Changes to an antibody Fv against a Sporosarcina DinB-like protein

The target is a DinB-like domain-containing protein from Sporosarcina, possibly one domain of a larger chain. Its site combines a helical surface with a short stretch of strand and neighbouring loops.

Target sequence: MGALQQFSMARGYTLGLVKRVDEQVWDAQPEGFSNTIRWNVGHIYSLTEDLLNRAMNDYPVDKLEWAEFFAPGTSPSTWPSTPPAKEELFAAMKDQGKRISQLTEQQLVHQLSTPISIGKFITMETAEEVLQFLTWHEGMHAGLIDGLLKVNK

Starting Fv: VH: QVQLQQPGAELVKPGASVKMSCKASGYDFTRALLTWVKQRPGQGLEWIGDIYPGPGVTNYNEKFKSKATLTVDTSSSTAYMQLRSLTSEDSAVYYCARNAKGLPGAFWALGYWGQGTSVTVSS VL: DIVLTQSPVSLAVSLGQRATISCRASESDNVDQPNDVYWYQQKPGQAPKLLIYRTSQLLSGIPARFSGSGSRTDFTLTIHPVEADDVATYYCQQNDGDITTFGGGTKLEIK

This is the structural model for those sequences.
Amino acid sequence: MGALQQFSMARGYTLGLVKRVDEQVWDAQPEGFSNTIRWNVGHIYSLTEDLLNRAMNDYPVDKLEWAEFFAPGTSPSTWPSTPPAKEELFAAMKDQGKRISQLTEQQLVHQLSTPISIGKFITMETAEEVLQFLTWHEGMHAGLIDGLLKVNK
Amino acid sequence: QVQLQQPGAELVKPGASVKMSCKASGYDFTRALLTWVKQRPGQGLEWIGDIYPGPGVTNYNEKFKSKATLTVDTSSSTAYMQLRSLTSEDSAVYYCARNAKGLPGAFWALGYWGQGTSVTVSS
Amino acid sequence: DIVLTQSPVSLAVSLGQRATISCRASESDNVDQPNDVYWYQQKPGQAPKLLIYRTSQLLSGIPARFSGSGSRTDFTLTIHPVEADDVATYYCQQNDGDITTFGGGTKLEIK
């Protein structure tokens, strides 16, 4: 079971959650939550684009401007304008999953010229290692989305 | 053209307070992070805190929590920092800076700087 | 808070040669973003000027002779070739998702 299969499983789970979210709960921020469902979905997408673009010169990056809404350090309170719609985010997540599923073994094993470190825990030296981190990262934020869904029932 | 306009100098007495301004232009004042930085003569840069003017959310360096208060007046696009109980240690240049934004990782970058306010605390 | 330690405190480099400035960070527990630093140039009597964001990304309008690299806790600003206009103090900066800190600065002089 490879890194692409694990990522595909995580993205499938996230898309399943997003389908169940009513429009009126997308921007709900219950006490104890730092962000909303919309922000978490955008953050998964934006960090995935950012890190894969850093990891591979030939990554077909899209919607880089969404970093203004969803990059680390942002929140719904920092949004510069109307954020992307639910349907737009869902379509972008599906497209991203498709582009990632088309990555080749050669691209995945390629050594990064500048390794990417996450806290004190890991330093990633290949695109495959970046994808493995992004799979974990998506799972963490998908858990927050699921929690927000349950609290707003 | 993003601009941050600060008064050039303030001369104040020990024990007093000073409130300095940072007037912003060329962007939506409510939608970018504004950071305050201290630099004593011949010394390095020291983060005081930041404020996001729309919601008014502040974050302070623990060292400055009892010294500085950050506020905004969104109607005039002006940020303020008040320093209280001034001592000679507070003599410094104080900068306001706005984040660079629009690209991944730019949120924490201080892309636009005022020219600084020189505060001198003397009897 | 993340402590940034710059070295050397000062250096003198001949015109046309390479200047290398180090920024070492204490360890971070943040897992929601990469470990990145930002580099600033400050000339006497002037406000700091952003050169590099996100460790290696050159800001538009900054000459290509400036470059940044590094990962985890060890980051480097490189100036090659050094020109007379590069006489300044250089600072690294980071944010851990909450708190911003600066390095102590490195003065660059022409030998």

All structures and binding effects described here were computed, not measured. Binder residues are marked HC (heavy chain) or LC (light chain), and unmarked residues belong to the target. Numbering is sequential along each chain, not by an antibody scheme. Each trial was built on and compared with the best design so far, called the parent.

Trial 1. The changes were LC N35->T and LC D36->T in CDR-L1, plus LC R54->N in CDR-L2. LC N35 had hydrogen-bonded to the backbone of S117 and G119, LC D36 formed a salt bridge with target R54, and LC R54 formed one with D50. Predicted affinity decreased sharply, and the parent was kept. No reliable binding geometry emerged. Removing both charge pairs while disturbing the strand contact was probably too much, though the individual effects could not be separated.

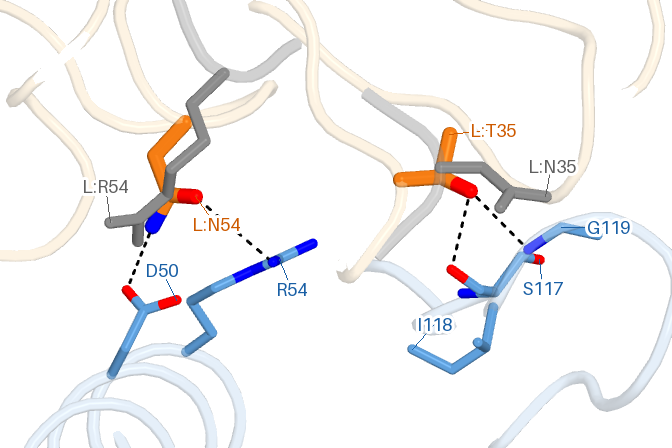
LC N35->T and LC R54->N near D50, R54 and S117 to G119, with old side chains gray, new ones orange and target residues blue. In every panel, a dashed line is a polar contact in that particular model; the description keeps to bonds found in a majority of the models.

Trial 2. HC K101->F and HC G102->E altered CDR-H3 residues that only grazed E68, while LC E27->R replaced a CDR-L1 residue resting against K120. The set was expected to reduce affinity greatly and was dropped. The Fv could not be placed with confidence. Repulsion was a plausible cause, since the changes put an acid near E68 and a base near K120.

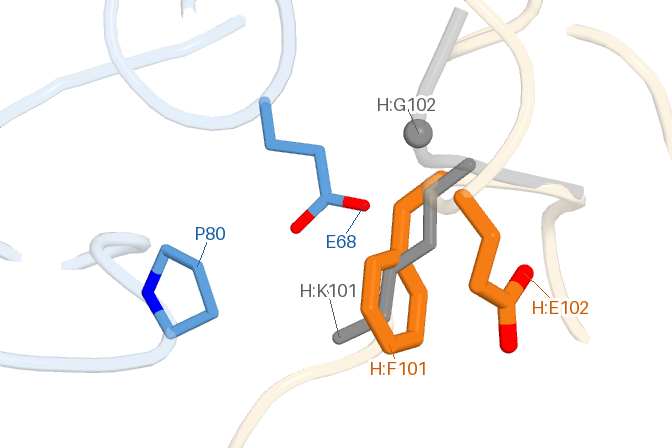
HC K101->F and HC G102->E with E68 and P80, overlaid on the parent's pose.

Trial 3. HC P104->R replaced a CDR-H3 proline packed against L64, and LC D36->T removed the acid paired with target R54. Predicted affinity fell steeply, leaving the parent in place. With no dependable model of the complex, the cause was uncertain. A long, charged arginine may have suited the leucine contact poorly, and threonine could not preserve the salt bridge.

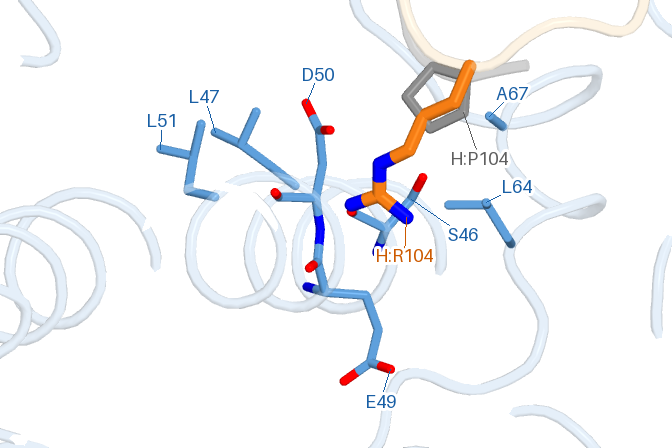
HC P104->R among L47, D50, L51, L64 and A67, overlaid on the parent's pose.

Trial 4. HC G102->R and HC L103->P changed adjacent CDR-H3 residues. The glycine had brushed E68, and the leucine had no consistent target contact. A large decrease in affinity was predicted, so neither was retained. The binding mode was unresolved, and the old contacts explained little. Losing a flexible glycine and adding a rigid proline may have distorted the loop.

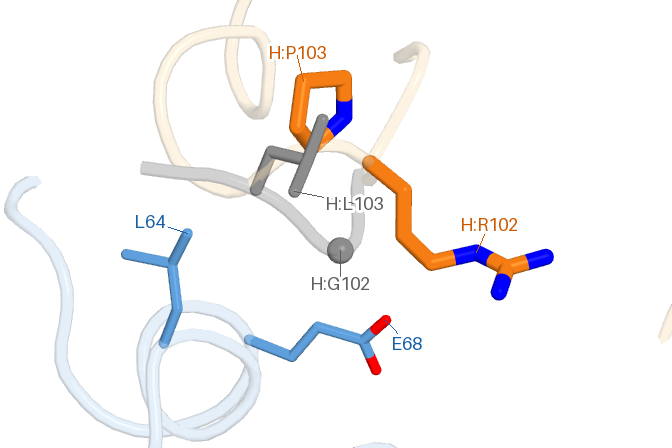
HC G102->R and HC L103->P near L64 and E68, overlaid on the parent's pose.

Trial 5. LC D32->S and LC P34->V both fell in CDR-L1. The aspartate had hydrogen-bonded to H43, H137 and H141, and the proline lay against L51, I116 and I118. The pair was expected to reduce affinity severely and was discarded. No trustworthy complex was obtained. Serine lacks the reach and charge of a carboxylate, while valine may have loosened the turn that presented it to the histidines.

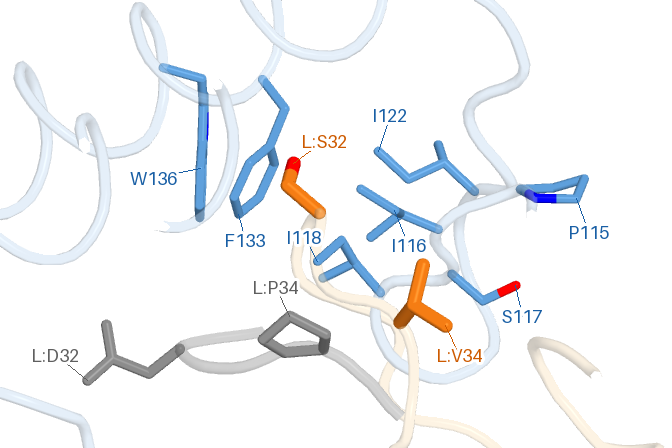
LC D32->S and LC P34->V with P115 to I118, F133 and W136, overlaid on the parent's pose.

Trial 6. LC Q33->G removed a CDR-L1 side chain that touched P72, and LC V37->P changed a residue in the same loop with no lasting target contact. Predicted affinity decreased greatly, and the parent stood. The Fv's placement was again uncertain. Glycine and proline both alter backbone preferences, so a misshapen loop was a reasonable guess.

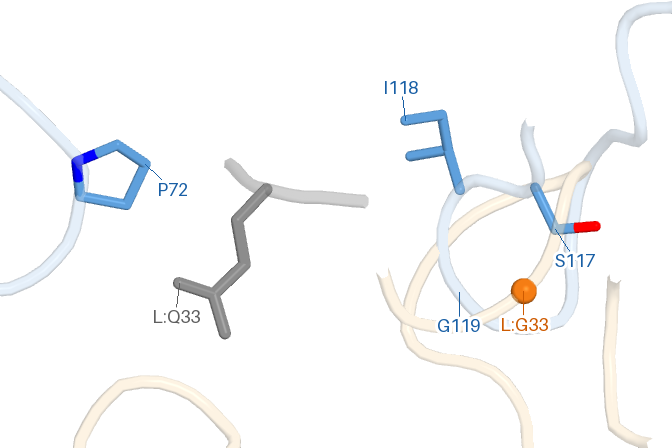
LC Q33->G with P72, S117, I118 and G119, overlaid on the parent's pose.

Trial 7. LC D36->W and LC R54->Q replaced the salt-bridge partners of target R54 and D50, respectively. This was expected to reduce affinity by a wide margin and was not carried forward. No new contacts could be assigned reliably. Both charge pairs were necessarily gone, and a bulky indole may have crowded the space that had held a small acid.

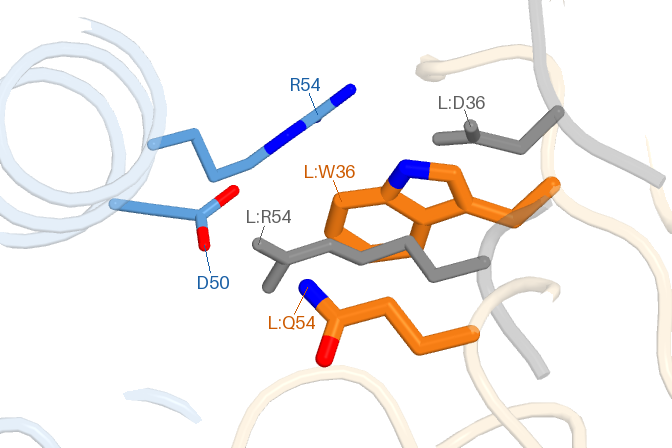
LC D36->W and LC R54->Q beside target D50 and R54.

Trial 8. HC G102->K put lysine at the glycine skirting E68, while LC D36->W again replaced the partner of target R54. Predicted affinity dropped heavily, and the parent remained. The model gave no credible arrangement, so any pairing of lysine with E68 went unconfirmed. Keeping LC R54 had not rescued the tryptophan, although the glycine change could also have been responsible.

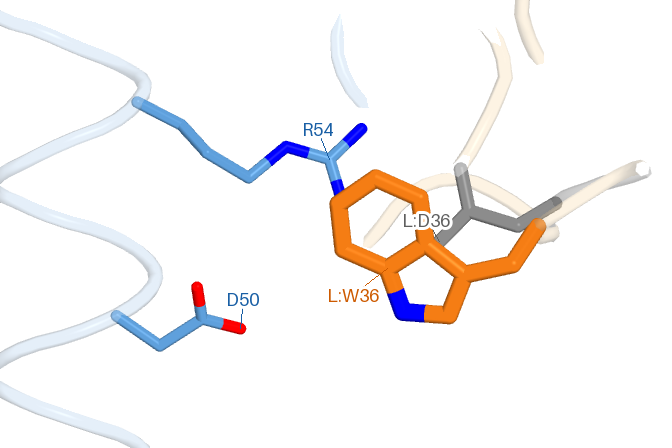
LC D36->W near target D50 and R54, overlaid on the parent's pose.

Trial 9. HC W108->Y changed a CDR-H3 residue packed against G73, and LC V37->A trimmed a side chain without a regular target contact. Predicted affinity increased, and this design became the parent. The tyrosine still lay against G73, and the alanine made no steady contact, so the contacts did not explain the gain. Either smaller side chain may have let its loop settle more comfortably.

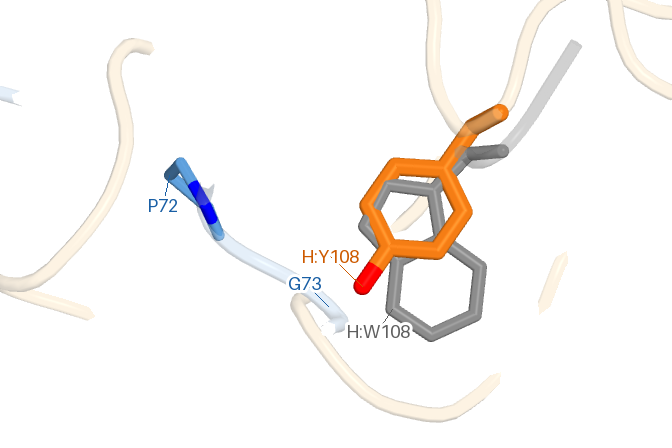
HC W108->Y next to P72 and G73.

Trial 10. LC Q57->K in CDR-L2 and LC D98->N in CDR-L3 changed residues that had no persistent contact with the target. The pair was expected to enhance affinity greatly, and both were carried forward. Neither new residue made a steady contact, but the interface shifted. HC P55 gained packing with T78, HC P104 with V61 and HC F107 with A71. Meanwhile, LC P34 left I116 and I118, and LC N30 lost its backbone bond to G119. Both changes made the binder more positive, which may have suited a site containing D50 and E68.

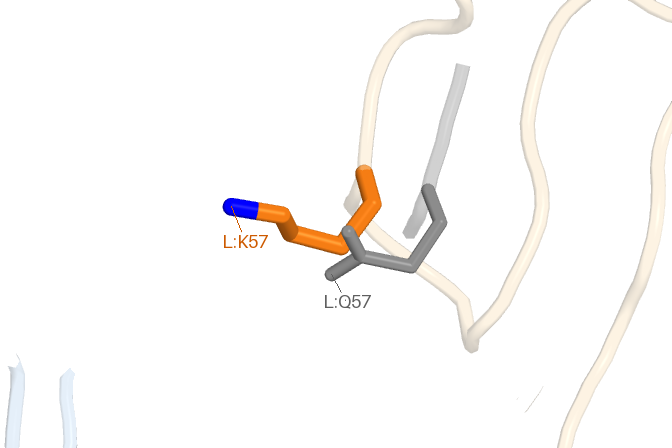
LC Q57->K, with no target residue close enough to be drawn.

Trial 11. HC Y108->R replaced a tyrosine that now hydrogen-bonded to the backbone of P72. LC V31->L enlarged a CDR-L1 residue nestled against I118, F121, W136 and M140. Predicted affinity was essentially unchanged, and the parent was kept. Arginine bonded to the backbone of P72 and G73, while leucine held F121 and W136 but lost I118 and M140. Both may have been tolerated, or a polar gain may have offset poorer packing.

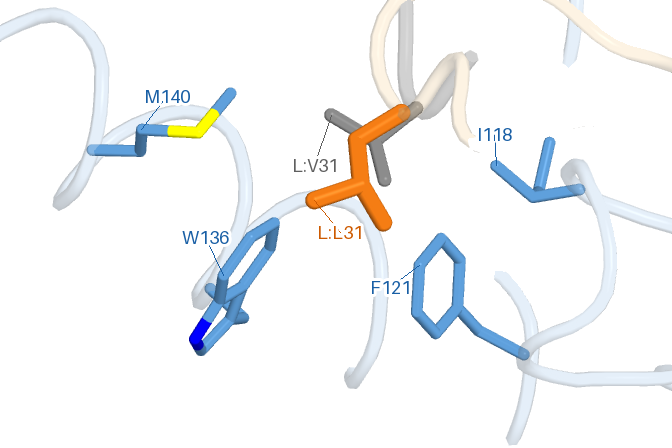
LC V31->L against I118, F121, W136 and M140.

Trial 12. HC F107->I changed the CDR-H3 ring lying across A67, A71 and T74. LC R54->K changed an arginine that in this parent bonded to N53 and packed against target R54. Predicted affinity decreased, and both were rejected. Isoleucine retained only A71. Lysine formed a salt bridge with D50 but stayed close to the positive target R54. The loss of broad aromatic packing probably outweighed the new charge pair.

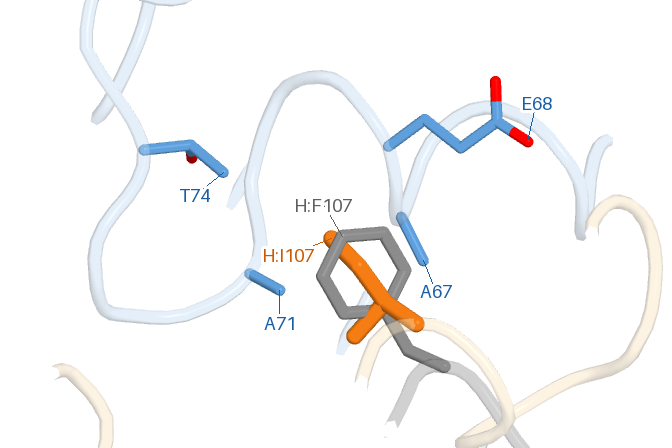
HC F107->I near A67, E68, A71 and T74.

Trial 13. HC Y52->P replaced a CDR-H2 ring packed on T78, and LC D32->Q replaced the acid bonded to H43, H137 and H141. The combination was expected to reduce affinity strongly, so the parent stayed. Proline only skimmed S77 and T78, and glutamine bonded to H141 alone. CDR-L1 regained contacts with I116, I118 and G119, but these apparently could not offset weakening both the histidine site and the heavy chain's hold around T78 and P80.

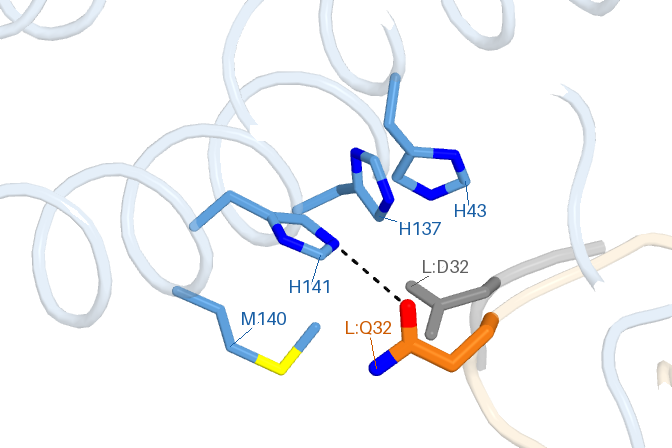
LC D32->Q with H43, H137, M140 and H141.

Trial 14. HC Y108->F removed the hydroxyl from the residue bonded to the P72 backbone, and LC D36->Q neutralized the partner of target R54. A large decrease in predicted affinity ruled the pair out. Phenylalanine merely packed against P72 and G73, glutamine offered target R54 a hydrogen bond instead of a salt bridge, and CDR-L2 lost its packing on T114. Either weakened polar interaction could have contributed.

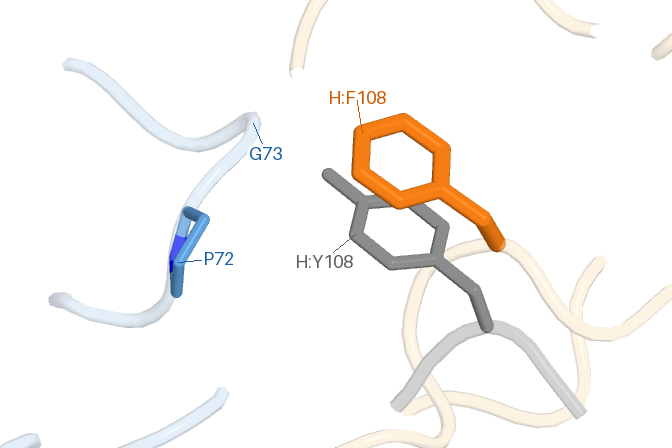
HC Y108->F beside P72 and G73.

Trial 15. The changes were HC Y52->W at the T78 contact, LC R54->S at the arginine touching N53 and target R54, and LC S56->Y at a CDR-L2 serine bonded to T114. Together they were expected to enhance affinity, and the design became the parent. Tryptophan packed on T78, tyrosine packed on T114, and serine hardly reached target R54. LC K57 took over the bond to N53, and LC N30 recovered its bond to G119. Larger rings and relief of arginine-arginine repulsion were both plausible reasons. The result also suggested that losing LC R54 alone need not explain trials 1 and 7.

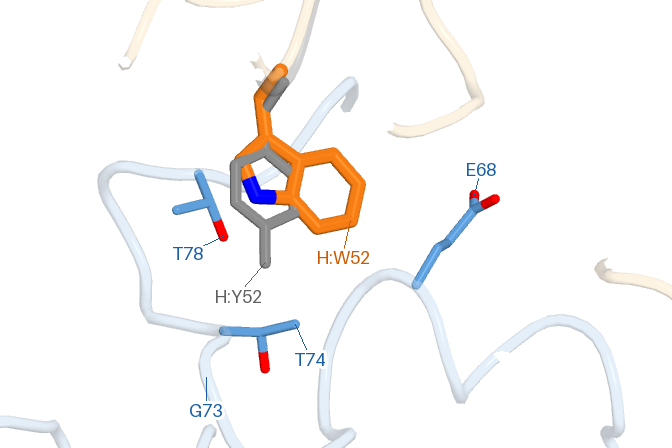
HC Y52->W with E68, G73, T74 and T78.

Trial 16. HC R31->F replaced a CDR-H1 arginine that paired with E68 and packed on P80. LC S28->M changed a CDR-L1 residue whose backbone bonded to K120, and LC D36->E lengthened the acid facing target R54. Predicted affinity decreased substantially, and none was kept. The light chain changes preserved their contacts, and phenylalanine packed on P80 and S81. However, E68 lost its salt bridges to both HC R31 and HC K101, a likely cause, and LC K57 let go of N53.

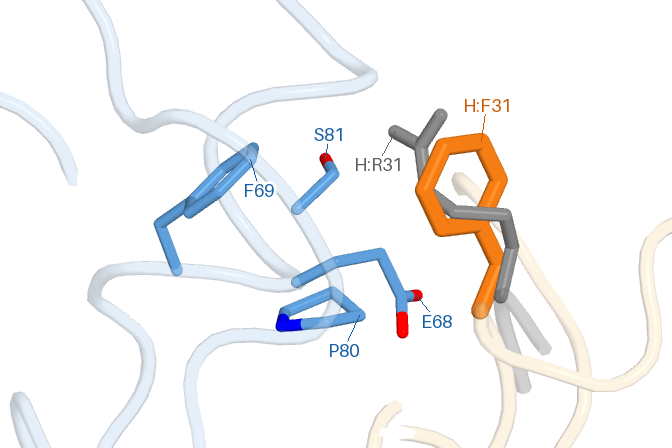
HC R31->F near E68, F69, P80 and S81.

Trial 17. LC D32->S shortened the histidine-binding acid, LC Y56->I replaced the ring on T114, and LC G97->A changed a CDR-L3 glycine whose backbone bonded to G73. These were expected to reduce affinity, and the parent was retained. Serine lost the histidines and only grazed P72, while isoleucine kept T114. Alanine made no steady contact, although LC N98 picked up a bond to G73. The abandoned histidines seemed the likeliest cause.

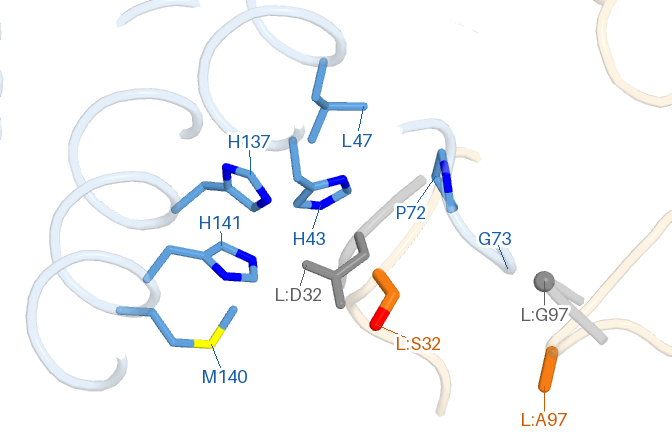
LC D32->S and LC G97->A with H43, P72, G73, H137 and H141.

The best design overall came from trial 15, with a confidently modelled interface and far higher predicted affinity than the start. It carried HC Y52->W and HC W108->Y, along with LC V37->A, LC R54->S, LC S56->Y, LC Q57->K and LC D98->N.

Final Fv: VH: QVQLQQPGAELVKPGASVKMSCKASGYDFTRALLTWVKQRPGQGLEWIGDIWPGPGVTNYNEKFKSKATLTVDTSSSTAYMQLRSLTSEDSAVYYCARNAKGLPGAFYALGYWGQGTSVTVSS VL: DIVLTQSPVSLAVSLGQRATISCRASESDNVDQPNDAYWYQQKPGQAPKLLIYSTYKLLSGIPARFSGSGSRTDFTLTIHPVEADDVATYYCQQNDGNITTFGGGTKLEIK

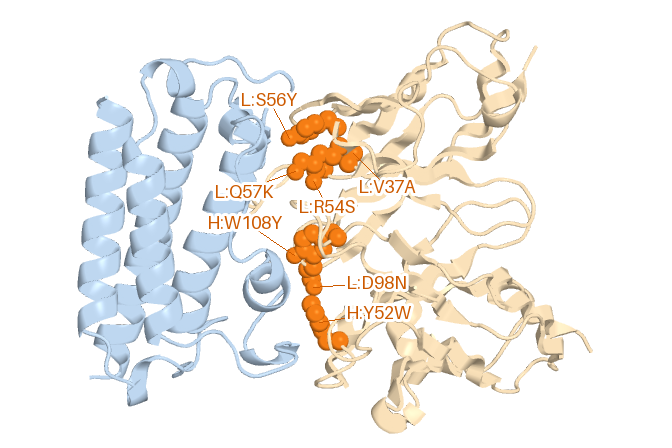
The whole final complex, with the target pale blue, the binder pale orange and side chains that differ from the start as orange spheres.

No change was tested alone, so the lessons rest on patterns. In CDR-L1, the predictions favored aspartate at LC 32 for H43, H137 and H141, and at LC 36 for target R54. Every design replacing either had lower predicted affinity. The best design also kept a compact hydrophobe, LC V31, against I118, F121, W136 and M140, and a loop shape that bonded to the backbone of S117, G119 and K120.

On the heavy chain, they favored positive side chains at HC 31 and HC 101 for E68, proline at HC 104 against V61 and L64, and aromatic rings at HC 52 on T78 and HC 107 over A67 and A71. HC 108 seemed to suit a side chain able to donate a hydrogen bond to the P72 backbone. The preferred light chain had a small neutral residue at LC 54, tyrosine at LC 56 on T114, lysine at LC 57 for N53 and asparagine at LC 98.

The predictions argued against removing the CDR-L1 acids, stripping E68 of its partners, replacing HC G102 with a large charged residue, or introducing prolines into the binding loops.